# Mutations in a minibinder designed against a Mucilaginibacter AhpC/TSA family protein

The target was an AhpC/TSA family protein from Mucilaginibacter.

Target sequence: MNKLIITLLCVSCFGTAGAQSQKQHSLTGSPCPDFRFNEVKYFRKDNVSPADFKGQWLILDFWNKHCGNCIEKMPATDSLQHRFAGKVQVLLVGYTGSMYTHRPDKSIREFYSGIRERMHVNLPIAYDSVMFDKLSIGPCPYIVVVDPKGVVRAVTTGIKANDMADFLAGRQPVLEKATNRKGR

Starting binder sequence: MKLDKEIDEDEAVEYYREMLKWYLAKRAEENGGSDDISKVSFEEFKKMLRYYAGSLFSEEFARRLYERIVLQ

The two are predicted to dock like this:
Amino acid sequence: MNKLIITLLCVSCFGTAGAQSQKQHSLTGSPCPDFRFNEVKYFRKDNVSPADFKGQWLILDFWNKHCGNCIEKMPATDSLQHRFAGKVQVLLVGYTGSMYTHRPDKSIREFYSGIRERMHVNLPIAYDSVMFDKLSIGPCPYIVVVDPKGVVRAVTTGIKANDMADFLAGRQPVLEKATNRKGR
Amino acid sequence: MKLDKEIDEDEAVEYYREMLKWYLAKRAEENGGSDDISKVSFEEFKKMLRYYAGSLFSEEFARRLYERIVLQ
Repeated sequence: MNKLIITLLCVSCFGTAGAQSQKQHSLTGSPCPDFRFNEVKYFRKDNVSPADFKGQWLILDFWNKHCGNCIEKMPATDSLQHRFAGKVQVLLVGYTGSMYTHRPDKSIREFYSGIRERMHVNLPIAYDSVMFDKLSIGPCPYIVVVDPKGVVRAVTTGIKANDMADFLAGRQPVLEKATNRKGR
Repeated sequence: MKLDKEIDEDEAVEYYREMLKWYLAKRAEENGGSDDISKVSFEEFKKMLRYYAGSLFSEEFARRLYERIVLQ
């Protein structure tokens, strides 16, 4: 056996295909991430998985307490859900872990309850840290758009009602891509 | 929207320090610039902060964070 052949294969695999490729892949065109949210509020169920949303468009809107951009957009996102009720379901995913502030977020639940009252937002929410890690989520907003067949159609920093109307019409709107964490 | 009273400023310092590190690492990868926090100008810090903070942004908030993140 020639060592050069083995070395070339190892170098190719080492440089491109391994963990770095996995962290750099676009989710677009892939199946919906296999989430299991165990703490869901303001929704018809306390626990959800992708199966609960088959037959609808799903917008997973990942955010954290310090993301001013995320919070500013919530009224418009609420209006989007209202406009497309029955066809589109929004689910906020609020970060409970320590990635952003080096300690678990112990107040996000009360914080979001306050947002609902002050801003008149009626969006359901999952409180989670697991999917932030599994998806290697970087800065928020981080929004995953899933079609009724459970296929990811976009991973974006923002979605507006007109963008959602484009998806419903079978078009692909131009959206700013959200950023994953570097694989390092 | 008046959400700034609910934000712990020590936590905001930690958060936007991480956002600044992220911003600089991405810039360095794309353009080869410095990833040294101590070299960030106030104008560049405000640009980063406007993008991530949305309606939480103000010149005064940016100045307080800049002093604690970049100048310290």

All structures and binding effects described here were predicted computationally, and none was measured experimentally.

## Trial 1

Mutating the binder from S to D at position 55 was predicted to reduce affinity relative to the starting design, the initial parent sequence. S55, in a loop, had rested against target E72, whereas D55 kept no stable contact. Repulsion between the two carboxylates was a likely cause, and the mutation was discarded.

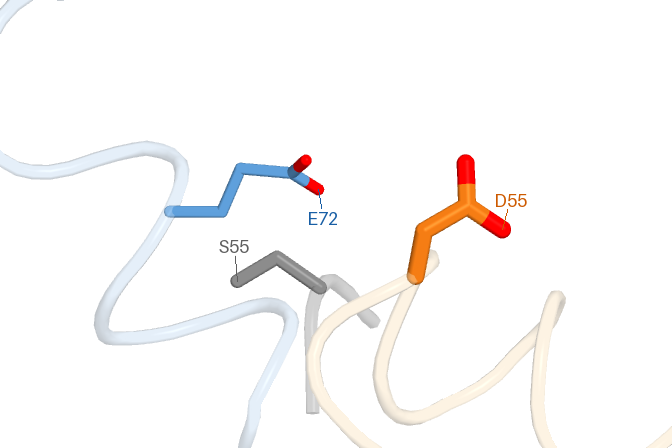
S to D at position 55 beside target E72, with the old side chain in gray, the new one in orange and target residues in blue. In every panel, a dashed line is a polar contact in that particular model; the text counts only contacts that most of the models share.

## Trial 2

Given Y to S at position 15 and L to Q at position 56, the variant was expected to bind less well than the parent sequence. Y15, in helix 1, had lain against target N64, H66 and Y100; serine reached only H66, with a hydrogen bond. In the loop, Q56 retained target G68 and added E72, and the binder shifted position. Losing the aromatic ring may have mattered, but the effects were inseparable, and neither mutation was kept.

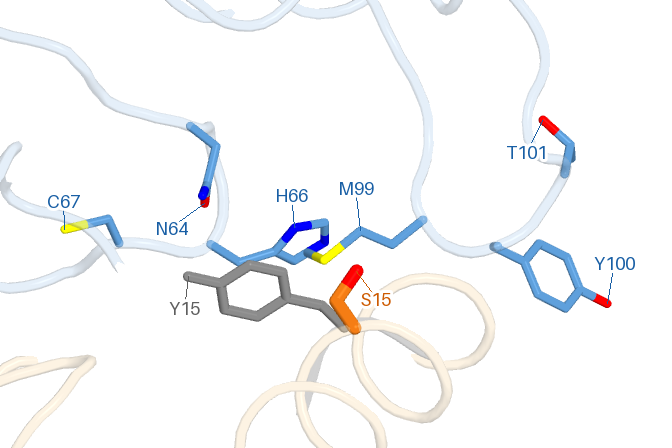
Y to S at position 15, with target N64, H66, C67, M99, Y100 and T101.

## Trial 3

With E to Y at position 11, the complex was predicted to form far less readily. E11, in helix 1, had made a salt bridge with target K65 and a hydrogen bond to H66. Tyrosine lay against H66, T101 and D105 and hydrogen-bonded to D105, but these contacts apparently could not replace those of the carboxylate. E11 was retained.

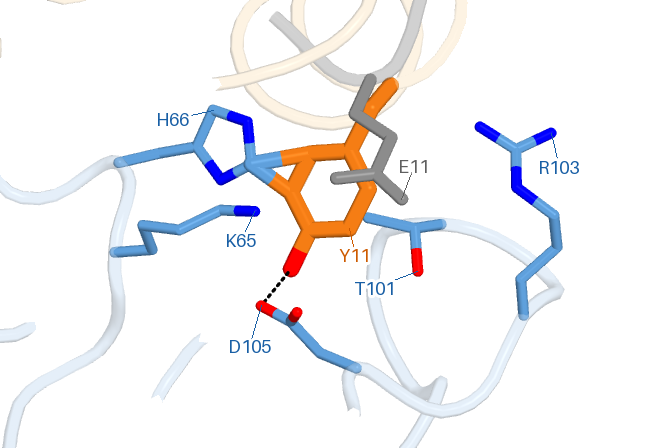
E to Y at position 11, with target K65, H66, T101, R103 and D105.

## Trial 4

The combination of E to V at position 14 and A to R at position 53 was predicted to leave affinity about unchanged. Both original residues had only grazed the target. V14, in helix 1, settled against target T101 and H102, while R53, in helix 2, hydrogen-bonded to the H66 backbone. The added contacts brought no net computed benefit, and the parent sequence stood.

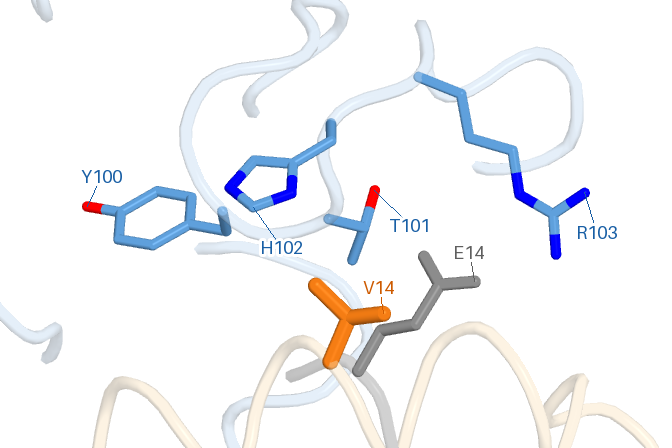
E to V at position 14, with target Y100, T101, H102 and R103.

## Trial 5

Given Y to W at position 15 and E to L at position 29, predicted binding fell far short of the parent sequence. W15 met target H66, C67 and Y100 but not N64. Binder W22 also lost target T179, and binder Y52 lost P139. Position 29, in helix 1, had no stable target contact in either form, so the bulky indole was the likelier, though unproven, cause. Both mutations were discarded.

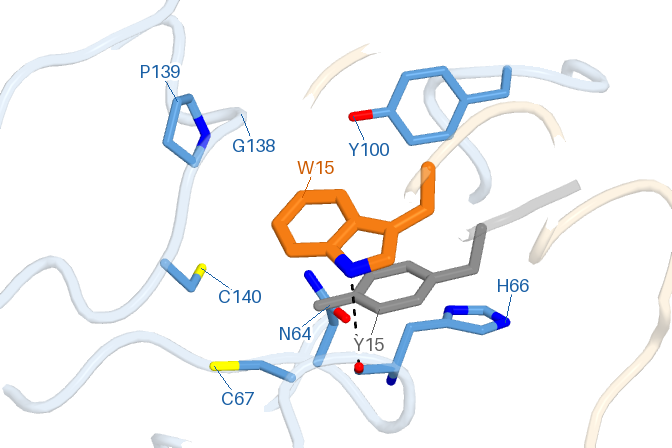
Y to W at position 15, with target N64, H66, C67, Y100 and G138 to C140.

## Trial 6

When the binder underwent W to F at position 22, the complex was predicted to form more readily. Phenylalanine preserved the contacts of this helix 1 position with target P139, T179 and R181, and added G138. The smaller ring probably fitted more closely beside the glycine and proline. This variant became the parent sequence.

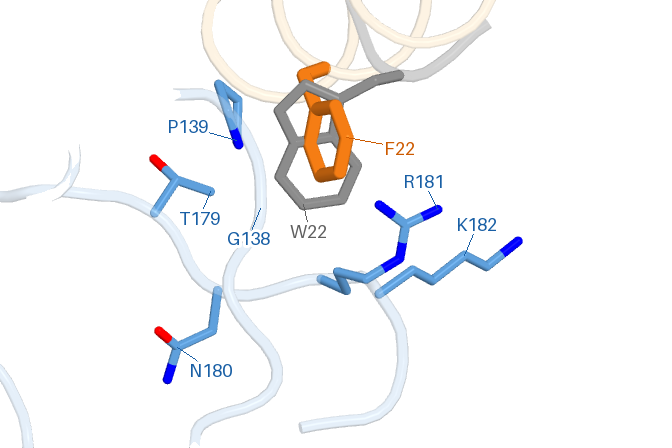
W to F at position 22, with target G138, P139 and T179 to K182.

## Trial 7

Y to E at position 15, compared with the new parent sequence, was predicted to reduce affinity. Glutamate kept target H66 but lost N64 and Y100. Nearby, the hydrogen bonds from binder E11 to target H66 and from binder E14 to H102 disappeared, and E11 approached the similarly charged target D105. The ring thus seemed to help position its neighbors, and Y15 was retained.

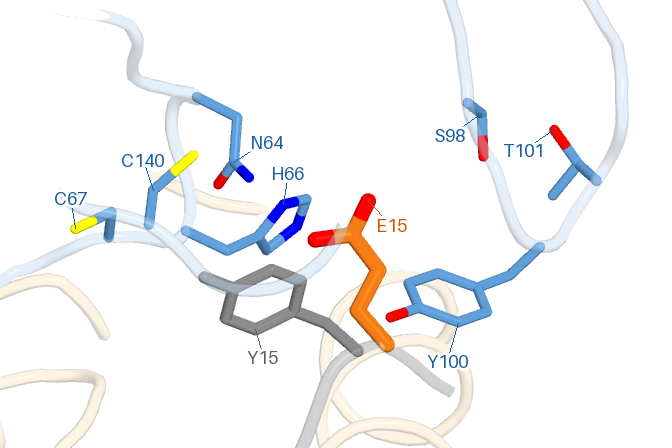
Y to E at position 15, with target N64, H66, C67, S98, Y100, T101 and C140.

## Trial 8

Given A to Q at position 53, the variant was expected to bind more weakly than the parent sequence. Like alanine, glutamine only skimmed target G68 and N69, and it also brushed E72. Farther away, binder E11 and E14 lost their hydrogen bonds to target H66 and H102, and binder F22 lost G138. The local contacts did not explain these changes. A53 was retained.

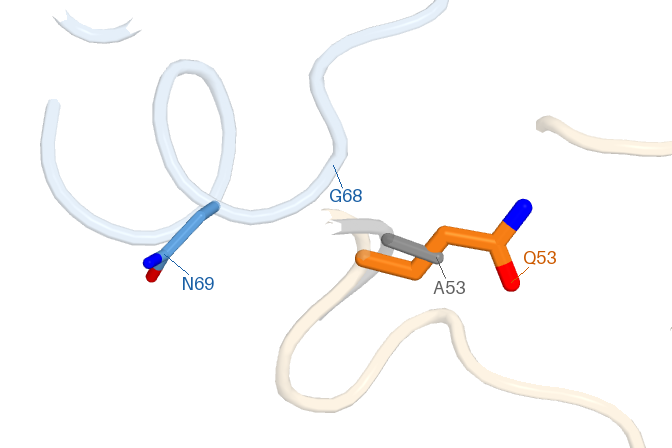
A to Q at position 53, with target G68 and N69.

## Trial 9

With Y to V at position 16, complex formation was predicted to be much less favorable. Y16, in helix 1, had hydrogen-bonded to the backbone of target H66. Valine, short and without a hydroxyl, made no stable contact, and the bond from binder E11 to H66 also vanished. This suggested that Y16 anchored the helix to that target loop, and the tyrosine was kept.

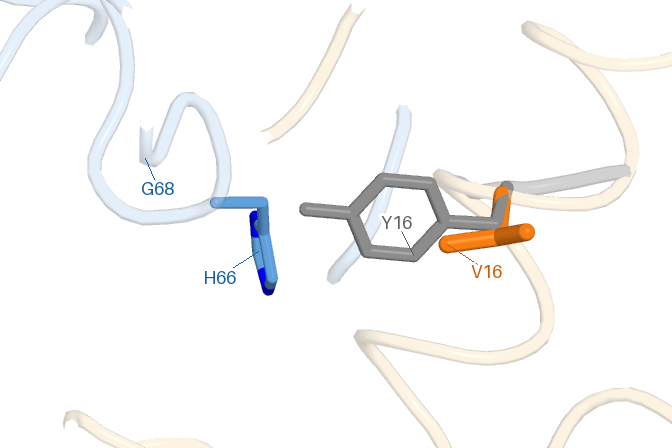
Y to V at position 16, with target H66 and G68.

## Trial 10

Together, I to V at position 7 and Y to T at position 51 were predicted to enhance affinity. Position 7, in a loop, remained at the fringe near target K65. In helix 2, T51 kept the backbone hydrogen bond to target N69 but gave up the tyrosine's bond to E176. Binder E18 gained contact with target Y100 as binder M19 lost it, binder S55 hydrogen-bonded to E72, and binder L56 reached I71. The gain may have reflected this resettling, but neither mutation could be credited alone. Both entered the parent sequence.

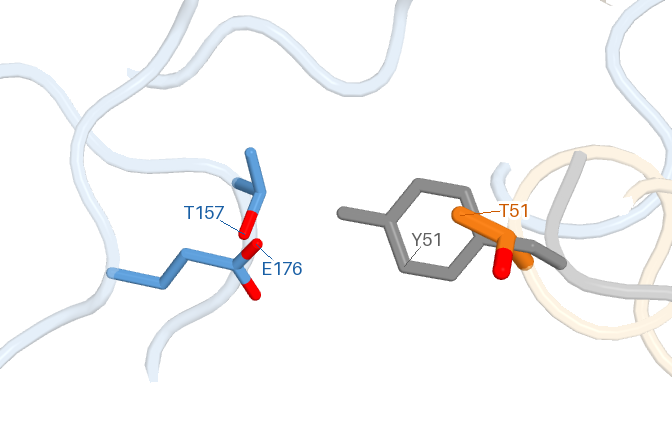
Y to T at position 51, with target T157 and E176.

## Trial 11

Given E to A at position 11, the variant was expected to fall short of the updated parent sequence in binding. E11 had hydrogen-bonded to target H66 and lain against H66, Y100 and T101; alanine touched only H66. Since both a smaller and a larger replacement had fared worse, the site appeared to favor glutamate's reach and hydrogen bonding. The mutation was discarded.

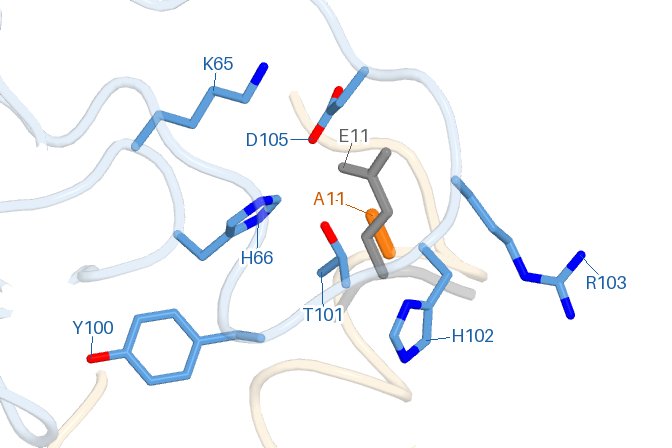
E to A at position 11, with target K65, H66, Y100 to R103 and D105.

## Trial 12

With Y to L at position 15, the complex was predicted to form far less readily. Y15 had contacted target N64, H66, C67 and Y100, whereas the leucine variant could not be placed reliably on the target, leaving its contacts unknown. Alongside the serine, tryptophan and glutamate variants, this suggested a need for tyrosine's particular shape rather than hydrophobicity alone. Y15 remained.

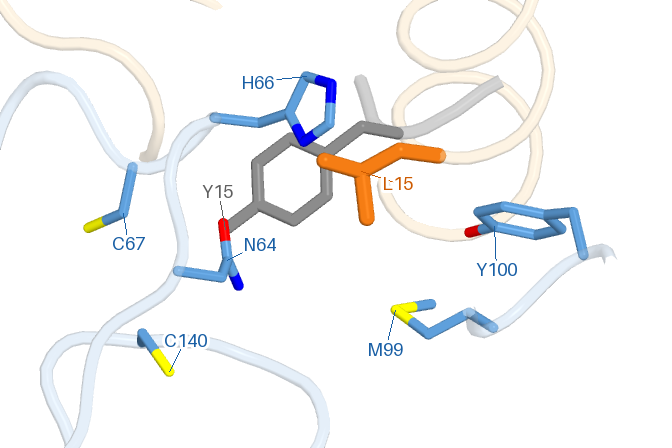
Y to L at position 15, with target N64, H66, C67, M99, Y100 and C140.

## Trial 13

F to R at position 22 was predicted to reduce affinity sharply. Arginine kept target P139 and hydrogen-bonded to T179 and the N180 backbone, but lost R181. The salt bridge from binder E6 to target R118 and the contact of binder Y52 with P139 also disappeared. A flexible cation near target R181 probably suited this patch less than a compact aromatic ring, and F22 was retained.

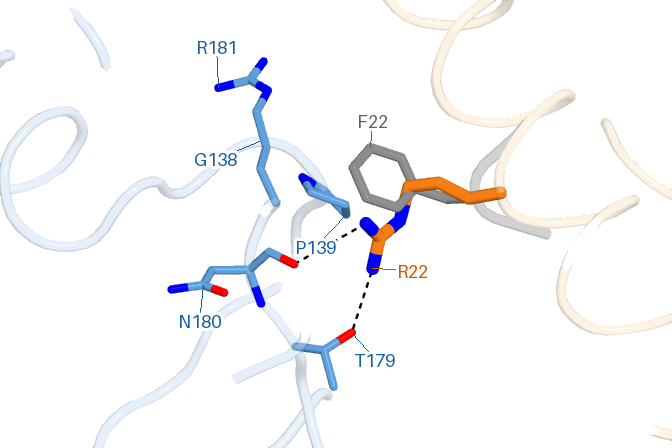
F to R at position 22, with target G138, P139, T179, N180 and R181.

## Trial 14

Given T to Y at position 51 and S to E at position 55, the variant was expected to bind less well than the parent sequence. Y51 restored the hydrogen bond to target E176. E55 exchanged serine's hydrogen bonds to target E72 for a salt bridge with R118, while binder E6 lost its own bridge to that arginine. As with D55, an acid seemed unwelcome near E72, although Y51 may have contributed. Neither mutation was kept.

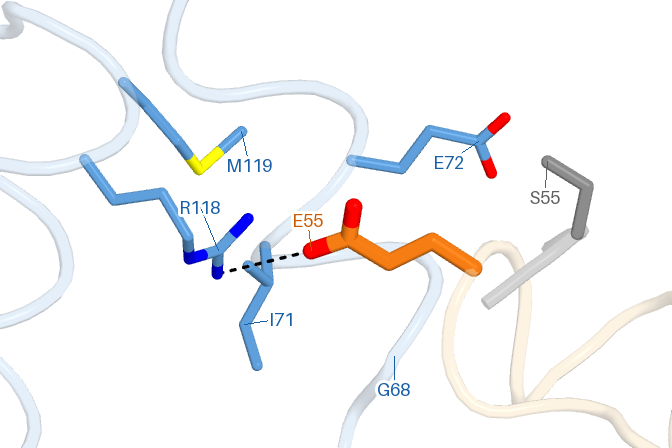
S to E at position 55, with target G68, I71, E72, R118 and M119.

## Trial 15

When the binder underwent E to K at position 6, predicted complex formation became much less favorable. E6, in the N-terminal loop, had made a salt bridge with target R118, rested against F111 and hydrogen-bonded through its backbone to K106. Lysine kept none of these, plausibly because its charge opposed this basic patch. Binder Y15 and E18 also lost target Y100. E6 was retained.

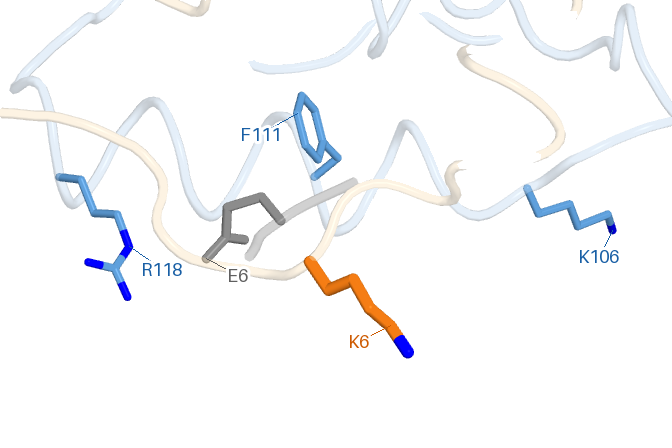
E to K at position 6, with target K106, F111 and R118.

## Trial 16

The pairing of E to Q at position 6 and D to E at position 8 was predicted to reduce affinity greatly. Neutral Q6 had no stable target contact. In the same loop, D8 had formed a salt bridge with target R103, whereas the longer E8 only brushed H66. Loss of both salt bridges probably loosened the loop, though their shares could not be separated. Both mutations were discarded.

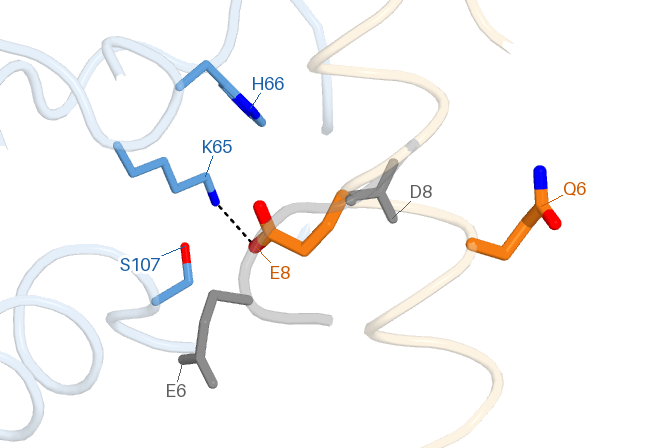
E to Q at position 6 and D to E at position 8, with the old binder superimposed on the new pose and target K65, H66 and S107 shown.

## Trial 17

Given E to A at position 14 and T to Y at position 51, the variant was expected to fall short of the parent sequence in binding. A14 touched target Y100 but lost glutamate's hydrogen bond and contact with H102. Y51 again bonded to target E176, while binder F22 lost T179. Either mutation could have been responsible, particularly as V14 had been tolerated alongside R53 in an earlier background. Neither was kept.

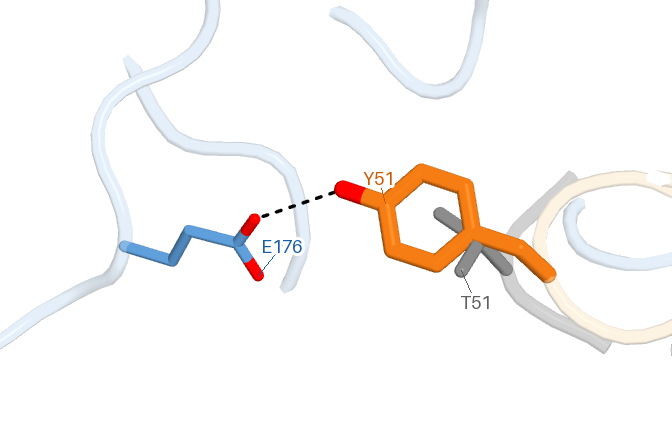
T to Y at position 51, with target E176.

## Final design and target preferences

The best design came from trial 10 and carried I to V at position 7, W to F at position 22 and Y to T at position 51. It was predicted to bind far better than the starting design, with a confidently modelled interface.

Final binder sequence: MKLDKEVDEDEAVEYYREMLKFYLAKRAEENGGSDDISKVSFEEFKKMLRTYAGSLFSEEFARRLYERIVLQ

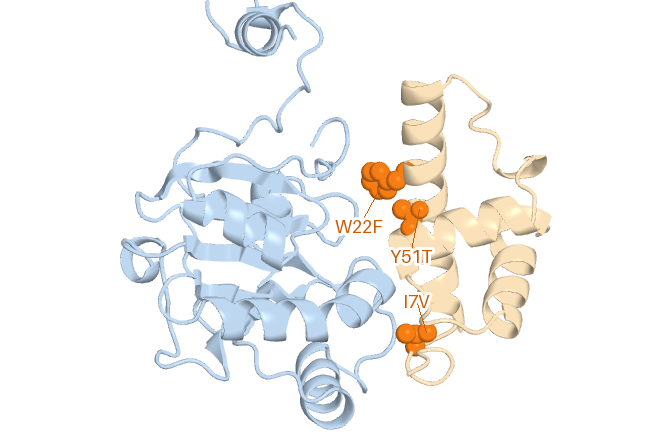
The final complex, with the target in pale blue, the binder in pale orange and side chains that differ from the start as orange spheres.

The predictions favored a binder whose helix 1 held the target surface around H66 and Y100. This called for glutamate at position 11, tyrosine at 15 to span N64, H66, C67 and Y100, and tyrosine at 16 to reach the H66 backbone. At position 22, against target P139, T179 and R181, phenylalanine was preferred to tryptophan and strongly preferred to arginine.

In the N-terminal loop, the predictions favored an acid at position 6 facing target R118. Aspartate at 8, paired with R103, appeared useful but was not tested alone. Binder T51 and Y52 held target N69 through backbone hydrogen bonds, and a small neutral residue such as serine suited position 55 beside E72. The advantage of V7 and T51 was shown only as a pair.

The changes to avoid, according to the predictions, were loss of the negative charge at binder positions 6 or 11, an acid at 55, glutamine at 53, and any of the tested replacements for Y15 or Y16. New hydrogen bonds or salt bridges generally brought no predicted gain when they came at the expense of these established contacts.